Side-chain replacements in a minibinder against a DUF4783 domain

Target, a DUF4783 domain-containing protein from Bacteroidota (possibly one domain of it): MIIPILFFYSFSLFSLSDKTKDNIPEVIITAIKTGNAKELAKYFNQNVELVILNQEDVYSKAQAELIIKDFFAKNTPSDFSVLHQGGKEGARFAVGEIKTNNGNYRIFFLLKIINEQPYIHQFRVEKQ

Starting binder, 88 residues: SVAEEILEEITREFRRLAPKLREAVENPDEAVERALKSELSRFIIPFTVEIRERASPEDRERLFELLDRMFPIAQELLDEIERRRRAQ

A model of the two together, with the target as the first chain:
Amino acid sequence: MIIPILFFYSFSLFSLSDKTKDNIPEVIITAIKTGNAKELAKYFNQNVELVILNQEDVYSKAQAELIIKDFFAKNTPSDFSVLHQGGKEGARFAVGEIKTNNGNYRIFFLLKIINEQPYIHQFRVEKQ
Amino acid sequence: SVAEEILEEITREFRRLAPKLREAVENPDEAVERALKSELSRFIIPFTVEIRERASPEDRERLFELLDRMFPIAQELLDEIERRRRAQ
């Protein structure tokens, strides 16, 4: 009786940890907040759908890094707030607001978790 | 009520999107797939903002729950379109 109960509790804790791992990693939030394109791009999928204002296409990870770096150079972030994160386990989205020296923008991104690793598949920036 | 207005808007947009997604599953095309991905991500932003700015705290929970239930359904159809396109 006691062994099954302890085993059950261990499974529950592991399950909660899995739920926490499916949330948007704080390192991604921080990378956006600080305009760190190099750090953010570590989480890009090999091909990512990127929509930056009027420019929309599917880019390689390396191309997306350069485009995001240019955006952060022209729009230096001072704050980023997550307005909502949702979706399902393993495929999460977030909507946020970034404040920059060149106005405010709304950001959407889609994160897929495969083998416990997060990959950004879509990243959209729109003027507020 | 404001919550009912937002609920109707969310439902309307997903109802409009659903037949487009279903047709694209049957007839996969890269340009159509990209357009539908863009369309889905584009309307999630204004709905998120509208819920936060206009709905009461109590109503936000159920409106976000609706959005969070509908978005994965649409995304799964997009994933199916991709799988079928790649199988061609």

The site lies mostly on the target's strands. Target F93, V95, F108 and L110 offer a nonpolar surface, accompanied by L83, H84, a loop carrying G87 and K88, and charged residues including E56, D57, R106, K112, R124 and E126. The binder meets this site with its second and third helices.

All structures and binding outcomes here come from a prediction model, not from measurement. Each trial makes one or two replacements in the incumbent, the best binder so far, and is compared with it.

1. Q: What does R52A do in helix 2? A: Predicted binding stays about the same. R52 lies against target L83 and hydrogen-bonds to its backbone, whereas alanine makes no lasting contact with the target. The arginine's contacts therefore seem to contribute little. The starting design remains the incumbent.

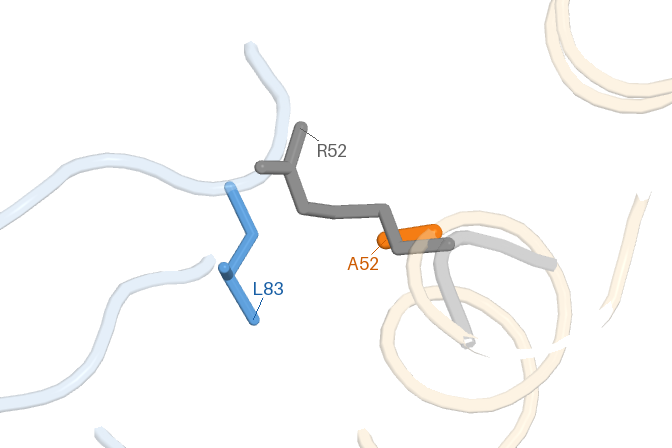
R52A near target L83, with the old side chain in gray, the new one in orange and target residues in blue. Dashes in these pictures mark polar contacts in a single prediction; only those that persist from model to model count as bonds in the text.

2. Q: How do I44L and T48G, both in helix 2, affect the complex? A: They are predicted to destabilize it greatly, and are dropped. L44 meets target F93 and F108 as isoleucine does, but G48 only grazes target V95, where threonine touches both V95 and L83. Binder V49 picks up L83, while binder K37 loses target E49 and binder F71 loses target F108. Glycine may leave a gap and loosen the helix, though the leucine could also contribute.

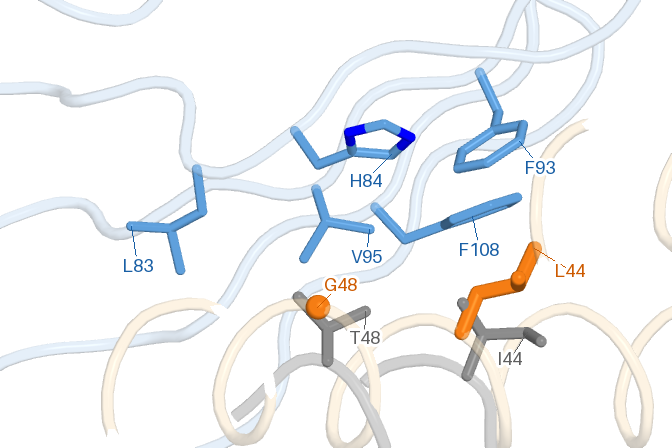
I44L and T48G with target L83, H84, F93, V95 and F108.

3. Q: What follows from T48K in helix 2 with D68Q in helix 3? A: The modelled interaction gets much weaker, and the variant cannot be placed reliably on the target. In the incumbent, which stays, T48 rests against target L83 and V95, and D68 hydrogen-bonds to target H84. A long, charged lysine may suit that nonpolar spot poorly, and glutamine may disturb the hydrogen bond, but the two effects cannot be separated.

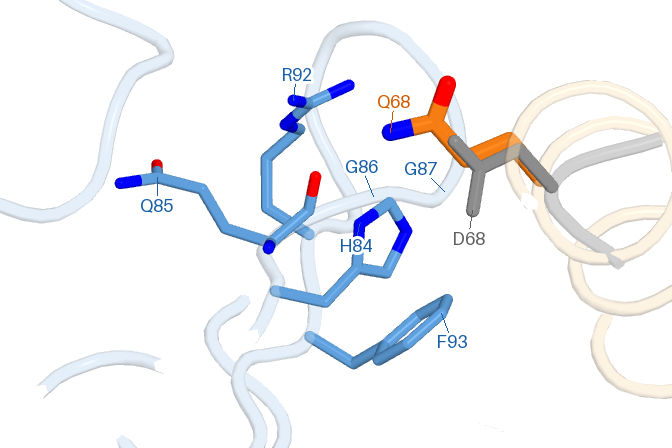
D68Q, laid onto the earlier design's pose, with target H84, Q85, G86, G87, R92 and F93.

4. Q: What is the effect of S41A in helix 2? A: No appreciable change in binding is predicted. Serine touches target F108 and hydrogen-bonds to target R124, while alanine simply rests against both. The backbone hydrogen bond from binder S38 to R124 also disappears. Nonpolar contact may make up for the lost bonds. The incumbent is unchanged.

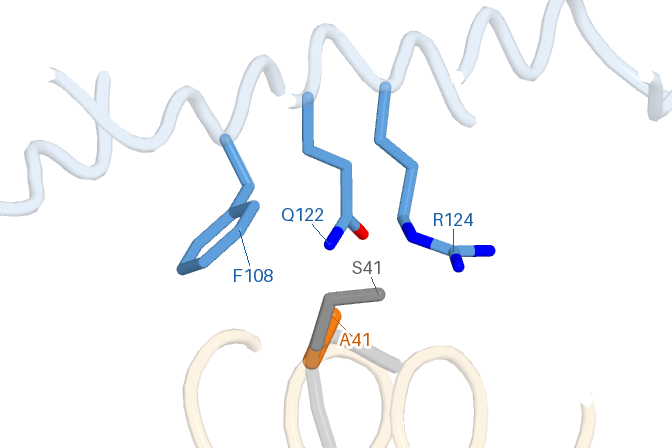
S41A with target F108, Q122 and R124.

5. Q: How does P72V fare in helix 3? A: It is predicted to improve binding. Valine lies against target G87 and K88, as proline does, and neighbouring binder F71 now reaches G87 too. Proline lacks the backbone NH that a helix uses for hydrogen bonding, so replacing it may let the helix settle better against the loop. This variant becomes the incumbent.

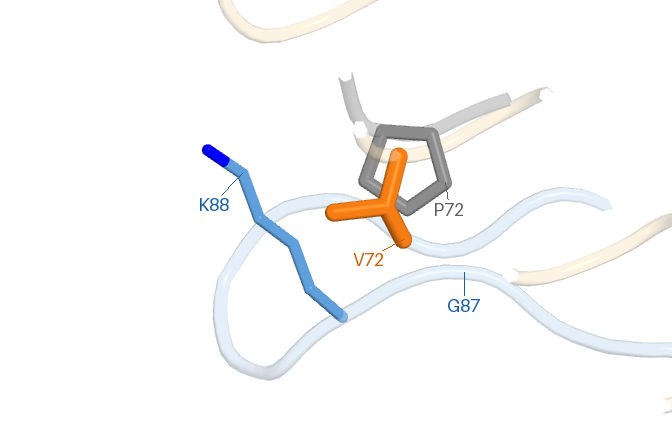
P72V with target G87 and K88.

6. Q: What does R52A do with V72 in place? A: The predicted effect is again neutral. The helix 2 arginine's hydrogen bond and contact with target L83 vanish, and binder D68 gains a contact with target G86. R52 thus looks dispensable in both backgrounds, although it stays in the incumbent.

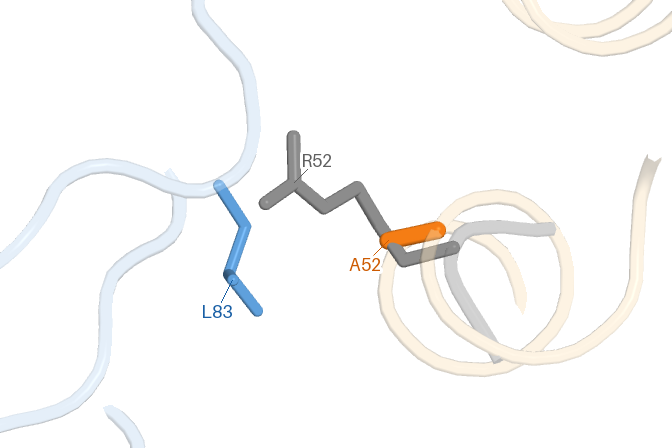
R52A with target L83.

7. Q: What happens with F71K and V72S in helix 3? A: This variant is expected to be a far weaker binder, and its position on the target is uncertain. In the incumbent, F71 spans target G87, F93, F108 and L110, and V72 adjoins target G87 and K88. Putting a charge on a largely nonpolar patch is a plausible cause, but the smaller, polar serine may also matter. Neither is kept.

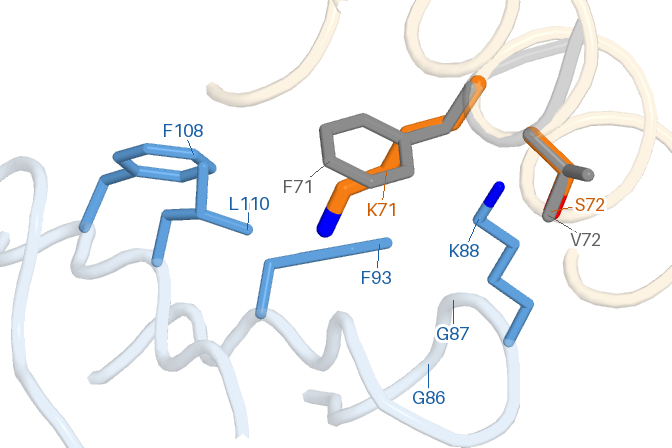
F71K and V72S, laid onto the earlier design's pose, with target G86, G87, K88, F93, F108 and L110.

8. Q: What about T48A in helix 2? A: The modelled interaction is about as strong as before, so T48 stays. Alanine keeps target V95 but gives up L83. Binder I45 gains target V95 and loses E126, and binder F71 loses target F108. A methyl group apparently suffices at position 48, where glycine and lysine each belong to a pair with much weaker predicted binding.

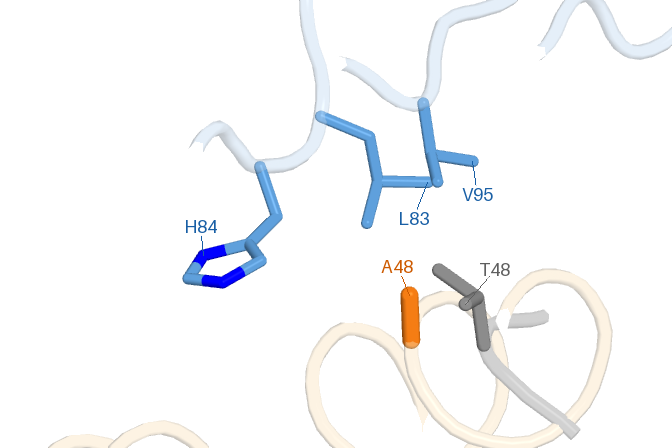
T48A with target L83, H84 and V95.

9. Q: How do F64W and E82K in helix 3 compare with the incumbent? A: Their predicted effect is negative, and both are discarded. Tryptophan still meets target H84, while K82 loses the glutamate's faint contact with target K112. Binder T48 gains target H84, binder I45 trades target E126 for V95, and binder F71 loses target F108. The larger ring may fit awkwardly, or the new lysine may be unwelcome near K112.

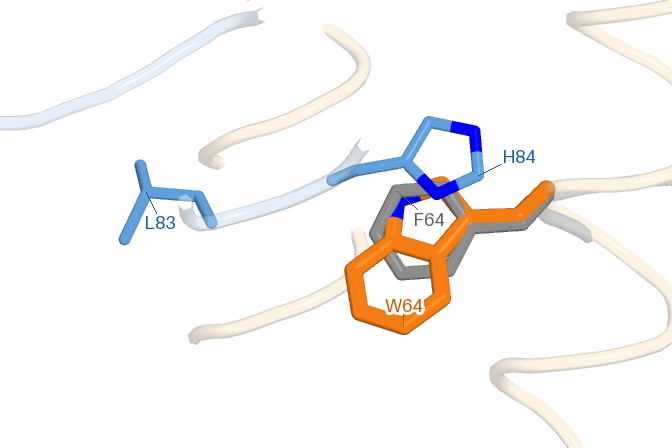
F64W with target L83 and H84.

10. Q: What does F64T do on its own? A: It is predicted to impair binding severely. Threonine still touches target H84 from helix 3, and binder T48 gains H84 too, so the contacts do not explain the drop. Phenylalanine may provide a fit, against the histidine or within the binder, that a small branched side chain cannot. F64 stays.

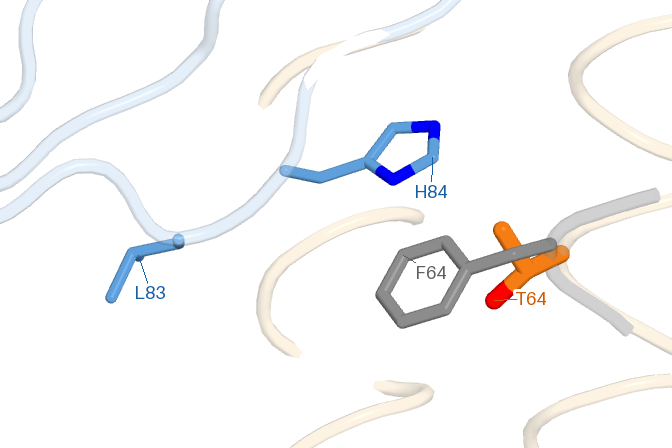
F64T with target L83 and H84.

11. Q: What comes of F64N with D79E, both in helix 3? A: The modelled interaction gets weaker, and the incumbent stands. Asparagine keeps the contact with target H84, which binder T48 also gains. The salt bridge at position 79 moves from target K112 to K88, and binder E76 now also rests against K88. Either replacement could be responsible, though every variant lacking F64 has weaker predicted binding. Why this pair suffers less than F64T is unclear.

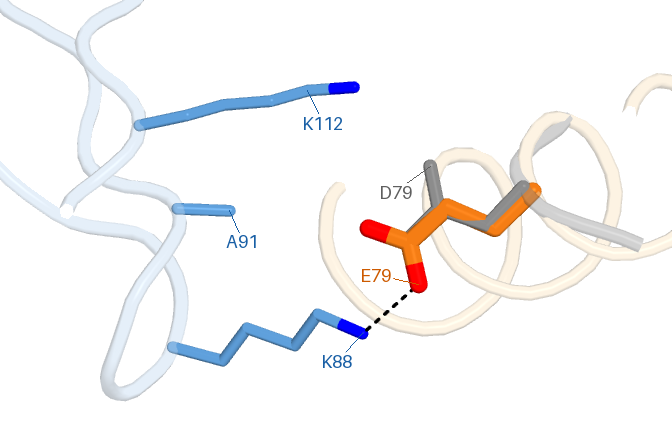
D79E with target K88, A91 and K112.

12. Q: What is the result of V49W in helix 2? A: Predicted binding is essentially level. Valine touches target R106, while tryptophan also covers L83, V95 and E97. Binder I45 meanwhile loses target E126. There is apparently room for a large ring, but a wider footprint need not mean a stronger predicted interaction. V49 is retained.

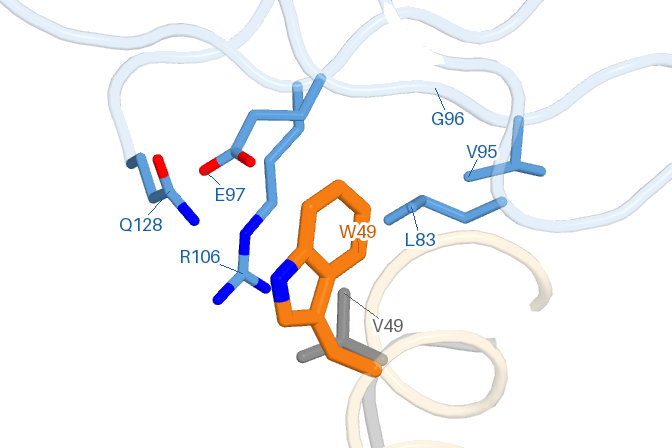
V49W with target L83, V95, G96, E97, R106 and Q128.

13. Q: What do S41A and I45M do together in helix 2? A: They are predicted to stabilize the complex, and this variant becomes the incumbent. A41 rests against target F108 and R124 without the serine's hydrogen bond. M45 keeps the isoleucine's contacts with target R106, F108 and E126, but exchanges R124 for I107. Binder S38 loses its backbone bond to R124, and binder F71 loses F108. Flexible, unbranched methionine may follow the strand surface better. S41A alone is neutral in trial 4, but on a different background, and I45M is not isolated here, so the credit goes to the pair.

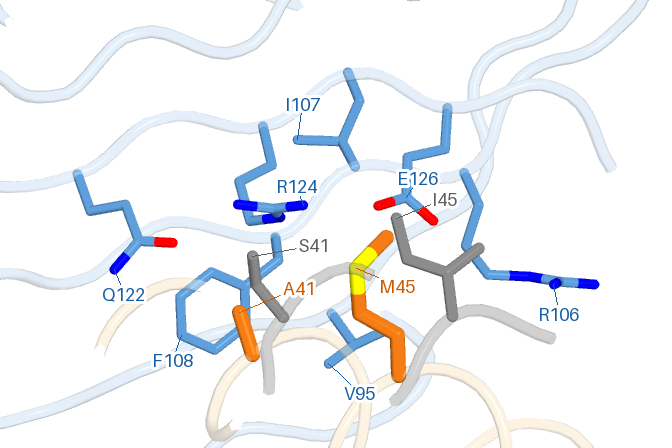
I45M and S41A with target V95, R106, I107, F108, Q122, R124 and E126.

14. Q: How do E65Q and V72I in helix 3 fare? A: Their predicted effect is negligible, and neither is adopted. Position 65 has no persistent target contact as either residue. Isoleucine meets target G87 and K88 just as valine does, suggesting that either branched nonpolar residue suits the loop. Binder S38 loses its hydrogen bond to target E56 at no evident cost.

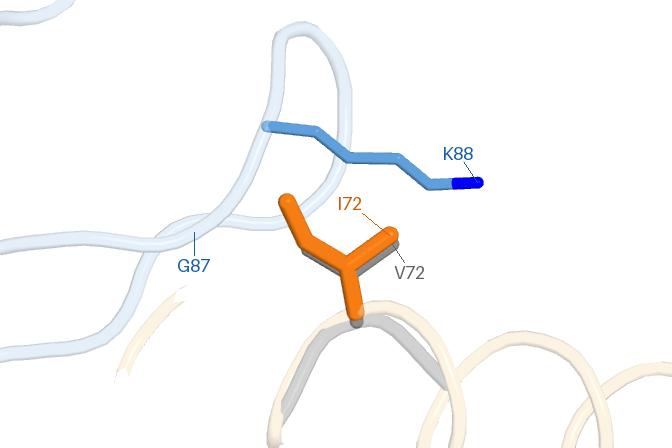
V72I with target G87 and K88.

15. Q: What follows from R34E in helix 2 with L66F in helix 3? A: The variant is expected to bind about as well as the incumbent, which stays. R34 forms a salt bridge with target D57 and touches V58, whereas glutamate merely brushes target E49 and V58. Position 66 makes no regular target contact before or after. The salt bridge seems to matter little, perhaps because water competes for it, unless L66F offsets its loss.

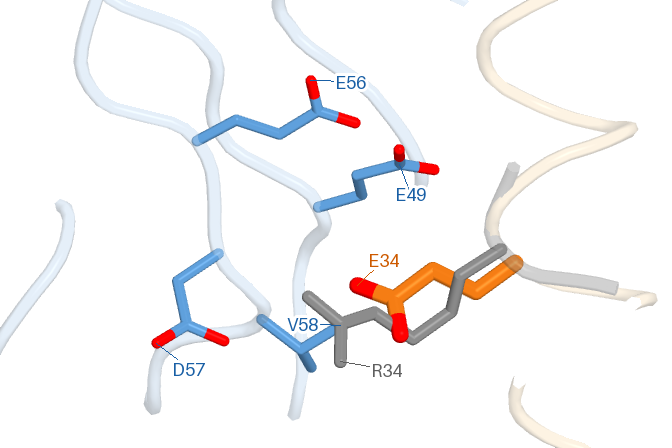
R34E with target E49, E56, D57 and V58.

16. Q: What does F47Y do in helix 2? A: The modelled interaction hardly changes. Neither ring engages the target consistently, so the added hydroxyl presumably has no partner there. The incumbent keeps F47.

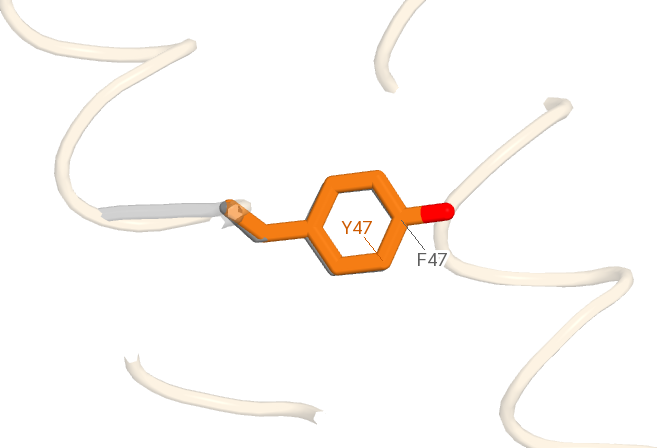
F47Y, with no target residue close enough to be drawn.

17. Q: How does R22K in helix 1 affect the complex? A: Predicted stability is about the same. The replacement preserves the positive charge, and neither side chain holds a contact with the target. It is not carried forward.

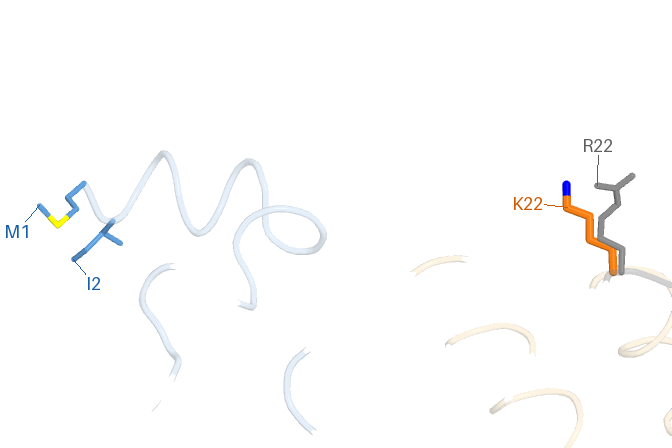
R22K with target M1 and I2.

The best design overall comes from trial 13 and carries S41A, I45M and P72V. It is expected to be a much stronger binder than the starting design, and its interface is predicted with confidence.

Final binder: SVAEEILEEITREFRRLAPKLREAVENPDEAVERALKSELARFIMPFTVEIRERASPEDRERLFELLDRMFVIAQELLDEIERRRRAQ

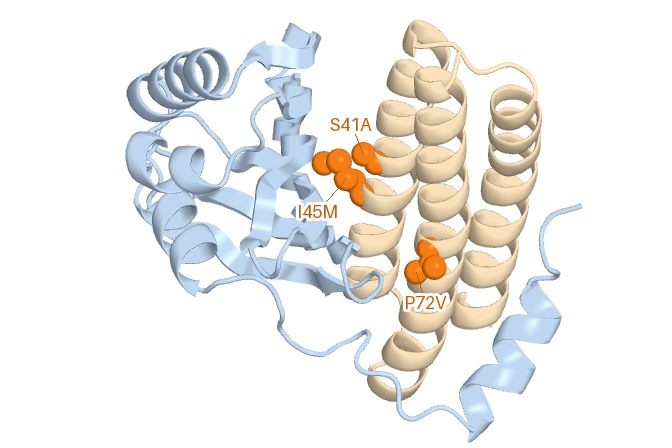
The final complex, with the target in pale blue, the binder in pale orange and side chains that differ from the start as orange spheres.

What does this target want from a binder? The predictions favor nonpolar coverage of its strands. In helix 2, that means the A41 and M45 combination around target F108, I44 against target F93 and F108, and a small residue, threonine or alanine, at 48 against target V95. In helix 3, they favor phenylalanine at 64 beside target H84, F71 over target F93 and L110, and valine or isoleucine at 72 against the target's G87 and K88 loop. The support for I44 and F71 comes only from paired replacements, as does that for keeping binder D68 bonded to target H84 and binder D79 bridged to target K112.

The polar contacts of binder R34, S41 and R52 appear dispensable, and extra bulk at 49 brings no predicted gain. The predictions argue against proline at 72 and threonine at 64. With less certainty, because each is tested alongside another change, they also disfavor tryptophan or asparagine at 64, glycine or lysine at 48, lysine at 71 and serine at 72.